Researcher: The nanobody covers a patch of helices and loops on a redoxin domain-containing protein from Bacillota. The patch combines basic side chains, a group of aliphatic ones and a loop bearing a histidine.

Target: MNKLPNLPIQIVGRDNVSNLYDLLGSRPLVLALHRFFGCTLSQYELGNLIREYRSLENPGFDLVVGVQSYPAYIRSLQDRFDGVPVICDVEGELYKALGLGSAADREELGRNPIVAETVAKAKEAGLVHGEDSGNPLQYPGLFVIAPDGEIRYAFRADAPAGLPSLADAAREAGLR

Starting nanobody: EVQLVESGGGLVQAGGSLRLSCVASGITISNDALAWYRQPPGNERDWVATIILDKTKYADSVKGRFTVSRDNAKNTLYLQMNSLEPEDTATYYCWDLDYQIWGQGTLVTVSS

What meets what?

Modeller: The binder's CDR1 meets target K123, CDR2 lies against target V128 and H129, and CDR3 stretches from that loop to the helices, with framework residues beside target R106. Numbering is sequential along each chain, not by an antibody scheme. All structures and outcomes here are computed, not measured, with each effect judged by comparing predicted interfaces. The parent is the best design so far.

Researcher: The first variant has D32->H in CDR1 and D98->G in CDR3. D32 forms a salt bridge with target K123, and D98 hydrogen-bonds to target T40 and H129.

Modeller: It scores below the parent, and the prediction finds no reliable placement for the binder. Removing two polar anchors at once is a plausible cause, but their shares cannot be separated.

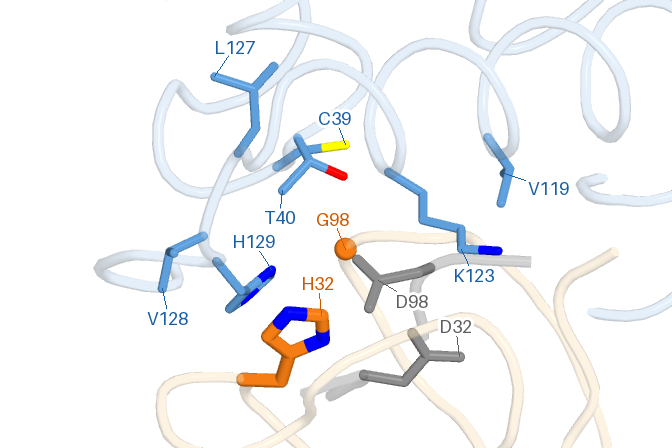
Binder mutations D32->H and D98->G near target T40, K123 and H129, with old side chains gray, new ones orange and target residues blue. Throughout, dashed lines are the polar contacts of just the one model drawn; a bond that most other predictions lack is treated as absent in the text.

Researcher: What about W95->Y and L97->K in CDR3? W95 rests against target R106, and L97 against target H129.

Modeller: The modelled interface improves greatly, and both mutations carry forward. Y95 still lies on the arginine, while K97 keeps the histidine contact and adds a salt bridge to target D132. Binder Q100 loses target V115. The new charge pair may help, as may the smaller aromatic ring, but neither change is isolated.

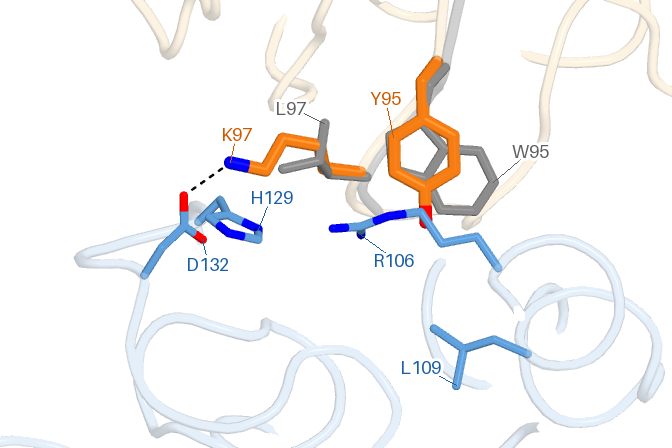
Binder W95->Y and L97->K with target R106, L109, H129 and D132.

Researcher: In CDR2, take I52->H and L53->V. I52 only grazes target V128, H129 and G130, while L53 sits against V128.

Modeller: This variant scores far below the parent. H52 contacts target H129 and hydrogen-bonds to its backbone, but the shorter V53 has no lasting contact. Binder K97 also loses target H129, and binder D98 its bond to target T40. The new bond apparently cannot offset the poorer fit around it.

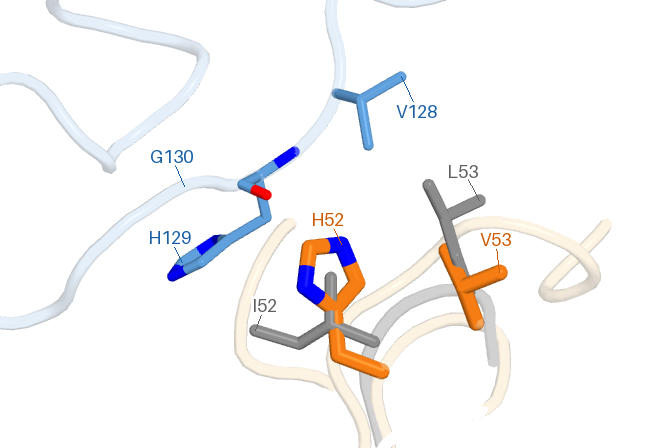
Binder I52->H and L53->V beside target V128, H129 and G130.

Researcher: And T28->S with D32->H? Both CDR1 residues hold target K123, T28 through a backbone hydrogen bond and D32 through its salt bridge.

Modeller: The modelled interface deteriorates sharply. S28 makes no consistent contact, H32 merely leans on the lysine, and binder Y99 loses it too. A mostly neutral histidine is probably a poor substitute for a carboxylate facing a positive charge.

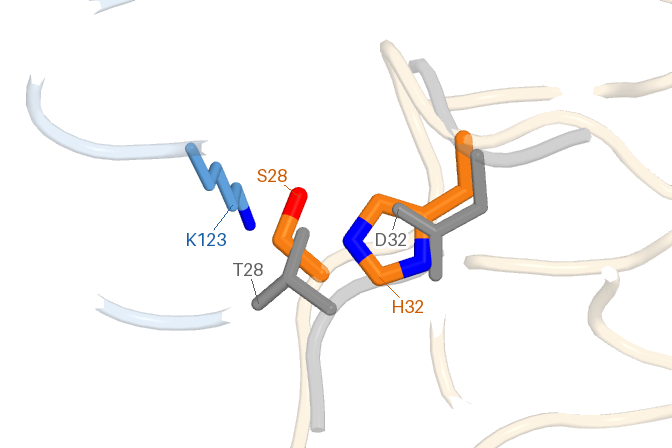
Binder T28->S and D32->H around target K123.

Researcher: Consider Y99->L and Q100->Y in CDR3. Y99 touches target A116, V119 and K123, and Q100 touches target L109.

Modeller: The variant scores above the parent and replaces it. L99 keeps only target V119, but Y100 nestles among target L41, L109, G110, V115 and V119 and hydrogen-bonds to R35. Binder I27 gains target K123, and binder D98 lies closer against target H129 while losing its bond to T40. A large ring likely fills this hydrophobic patch better than glutamine, though the leucine may contribute.

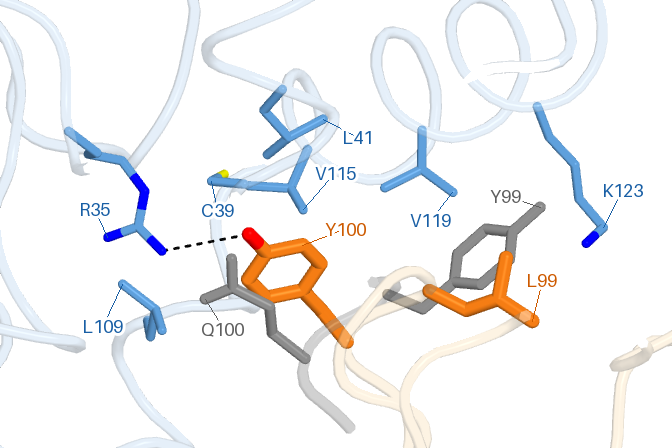
Binder Y99->L and Q100->Y among target R35, L41, L109, V115, V119 and K123.

Researcher: Suppose I52->V comes with Y95->W, restoring the tryptophan. In this parent, I52 lies on target H129 and Y95 on target R106.

Modeller: That scores well below the parent. V52 only brushes target V128 and H129. W95 still meets the arginine, but framework Y37 loses its hydrogen bond to it. Binder I27 and D98 lose packing too, although D98 regains target T40. Valine may be too short, tryptophan too bulky, or both.

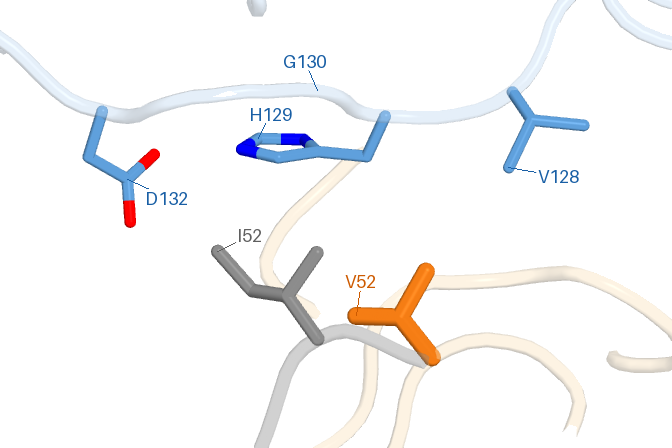
Binder I52->V beside target V128, H129, G130 and D132.

Researcher: How do K97->H and Y100->A fare? K97 touches target H129 and pairs with D132, close to the like charge of target R106. Y100 fills the hydrophobic patch and bonds to target R35.

Modeller: The modelled interface deteriorates badly, leaving no dependable pose. Alanine cannot cover what the ring covers, which seems a likely cause, but the lysine disappears at the same time.

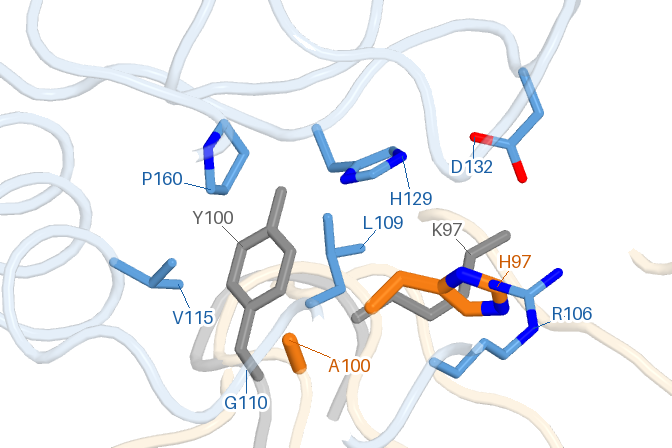
Binder K97->H and Y100->A with target R106, L109, V115, H129 and D132.

Researcher: Back in CDR1 come T28->D and N31->R. T28 has its backbone bond to target K123, and N31 scarcely reaches target V128.

Modeller: The result scores below the parent. D28 keeps the backbone bond without adding a salt bridge, and R31 just skims target G126 and V128. Binder I27, Y37 and D98 lose contacts, while D98 regains target T40. Neither charge finds a partner, but the local contacts do not clearly explain the drop.

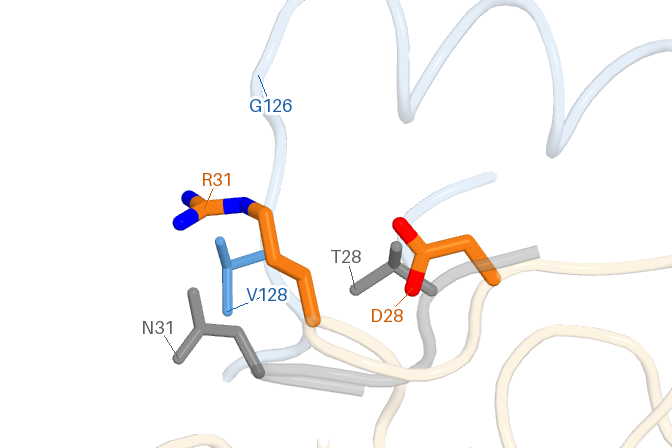
Binder T28->D and N31->R with target G126 and V128.

Researcher: Now D32->N, I52->V and L99->A together. The old residues meet target K123, H129 and V119, respectively.

Modeller: Here the modelled interface deteriorates. N32 offers a hydrogen bond in place of the salt bridge, V52 still contacts target H129, and A99 hardly reaches target V119. Binder I27 and D98 also lose packing. Lost charge and lost bulk could both matter.

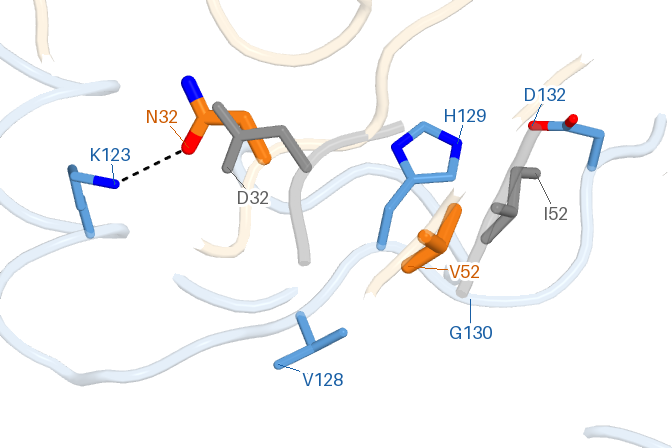
Binder D32->N and I52->V near target K123, V128 and H129.

Researcher: What happens with A33->S in CDR1 and Y95->D? A33 sits against target H129, and Y95 against target R106.

Modeller: The pair scores below the parent. S33 keeps its contact, and D95 forms a salt bridge with the arginine, which binder D96 and Y100 now also reach. However, binder Y37 loses its bond there, and binder Y100 slips off target L41. The arginine may suit a ring better than a countercharge, although the serine could share the cost.

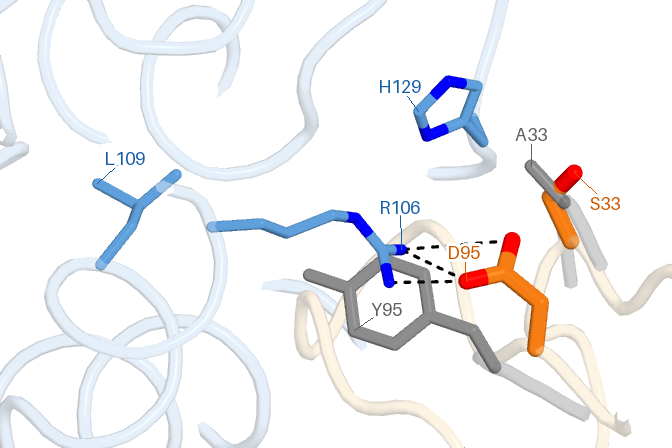
Binder A33->S and Y95->D with target R106, L109 and H129.

Researcher: Take L99->H and Y100->M. L99 touches target V119, and Y100 spans the patch from target L41 to V119.

Modeller: The variant scores level with the parent, which stays. H99 touches target A116 and V119. M100 lies against target L109, V115 and P160, with a backbone-to-backbone bond to G110. Binder S30 and I101 gain contacts, while binder Y37 and Y95 lose target R106. A flexible hydrophobic side chain can apparently stand in for the ring, at least alongside H99.

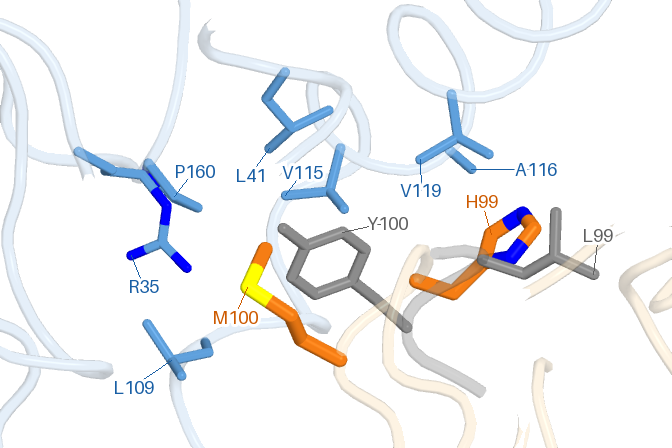
Binder L99->H and Y100->M among target L109, V115, A116, V119 and P160.

Researcher: Then there are S30->I, I52->L and Y95->F. S30 in CDR1 has no stable contact, I52 meets target H129, and Y95 meets target R106.

Modeller: Conservative as the last two look, the modelled interface deteriorates markedly. I30 stays free, and L52 and F95 keep their partners. Yet binder Y37, K97 and Y100 lose target R106, H129 and L41, respectively, while binder L99 gains target A116. Isoleucine's branching or tyrosine's hydroxyl may help position the neighbours.

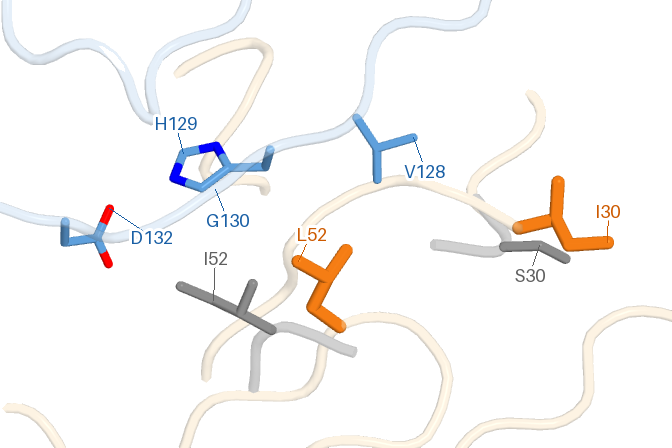
Binder S30->I and I52->L with target V128, H129, G130 and D132.

Researcher: And I52->H with Y95->E, again replacing the residues that lie on target H129 and R106?

Modeller: They score far below the parent. H52 bonds to the backbone of target H129, and E95 forms a salt bridge with target R106, but binder I27, Y37 and K97 each lose a contact. As before, added polar bonds do not seem to compensate for disturbed packing.

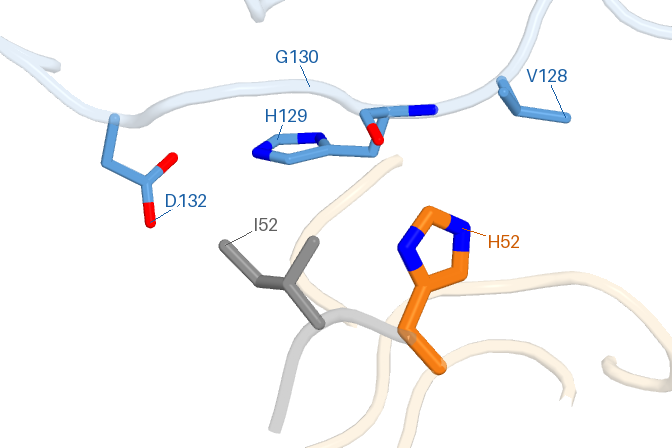
Binder I52->H against target V128, H129, G130 and D132.

Researcher: What of I52->T and Y100->R? I52 rests on target H129, and Y100 occupies the hydrophobic patch beside target R35.

Modeller: The modelled interface deteriorates severely, and no trustworthy pose emerges. Arginine would put a positive charge among aliphatic residues and near another arginine, which is probably costly. Threonine also makes position 52 smaller and more polar.

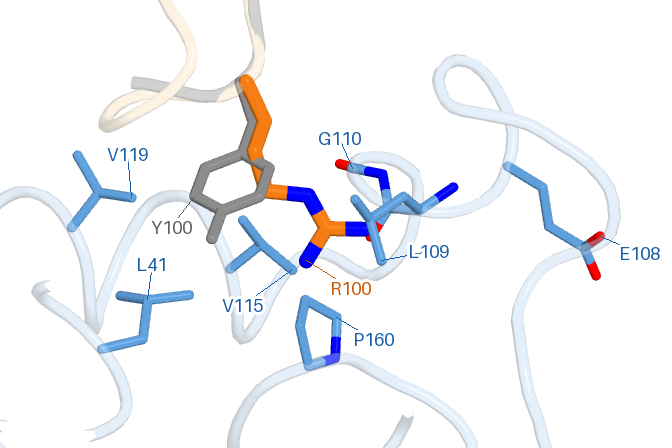
Binder Y100->R laid onto the parent's pose, among target L41, L109, V115, V119 and P160.

Researcher: Consider A33->G, L53->I and K97->Q. A33 touches target H129, and L53 by now only grazes target V128. K97 touches target H129 and pairs with D132, near R106.

Modeller: This variant scores above the parent, and all three mutations are kept. G33 has little contact, I53 settles on target V128, and Q97 keeps target H129 without the salt bridge. Binder N31 gains a backbone-to-backbone bond with target H129, binder I52 reaches target D132, and binder D98 regains target T40, though binder L99 loses target V119. Glycine may let the target's loop approach, and glutamine may relieve repulsion from target R106. Either way, the earlier salt bridge is dispensable in this combination.

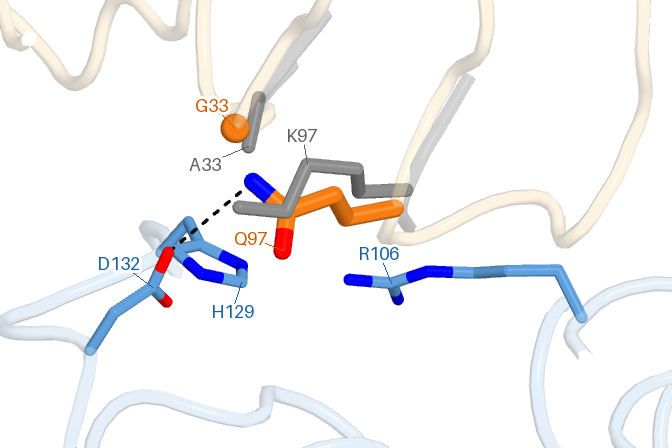
Binder A33->G and K97->Q with target R106, H129 and D132.

Researcher: Which design comes out best overall?

Modeller: That last one, which scores far above the start and has a confidently predicted interface. It carries A33->G, L53->I, W95->Y, L97->Q, Y99->L and Q100->Y.

Final nanobody: EVQLVESGGGLVQAGGSLRLSCVASGITISNDGLAWYRQPPGNERDWVATIIIDKTKYADSVKGRFTVSRDNAKNTLYLQMNSLEPEDTATYYCYDQDLYIWGQGTLVTVSS

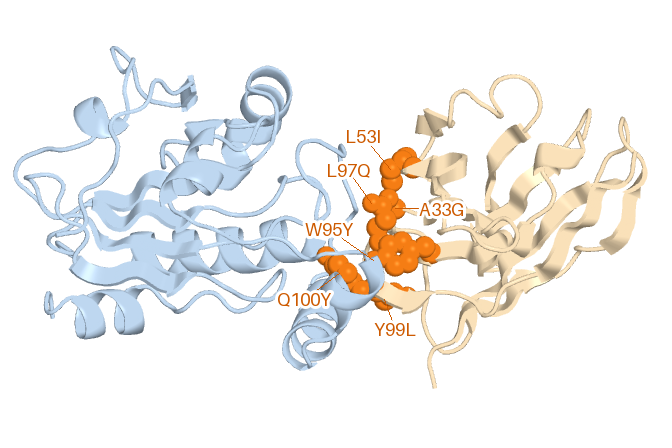
The final complex, with the target pale blue, the binder pale orange and side chains that differ from the start as orange spheres.

Researcher: So what does this target want from a binder?

Modeller: The mutations come in groups, so single-position preferences remain inferences. The predictions favor a large hydrophobic side chain at binder position 100 against target L109 and V115, either tyrosine or, alongside H99, methionine. At target R106 they favor binder Y95, with Y37 hydrogen-bonding nearby. At target K123 they favor the charge of binder D32, supported by I27, the backbone of T28, and L99.

Along the target's V128 to D132 loop, they favor isoleucines at binder 52 and 53, glycine at 33 and glutamine at 97, with binder D98 bonding to target T40 and H129.

They disfavor variants with alanine or arginine at binder 100, without aspartate at 32 or 98, or with substitutes for I52 or Y95, even when those substitutes add a hydrogen bond or salt bridge.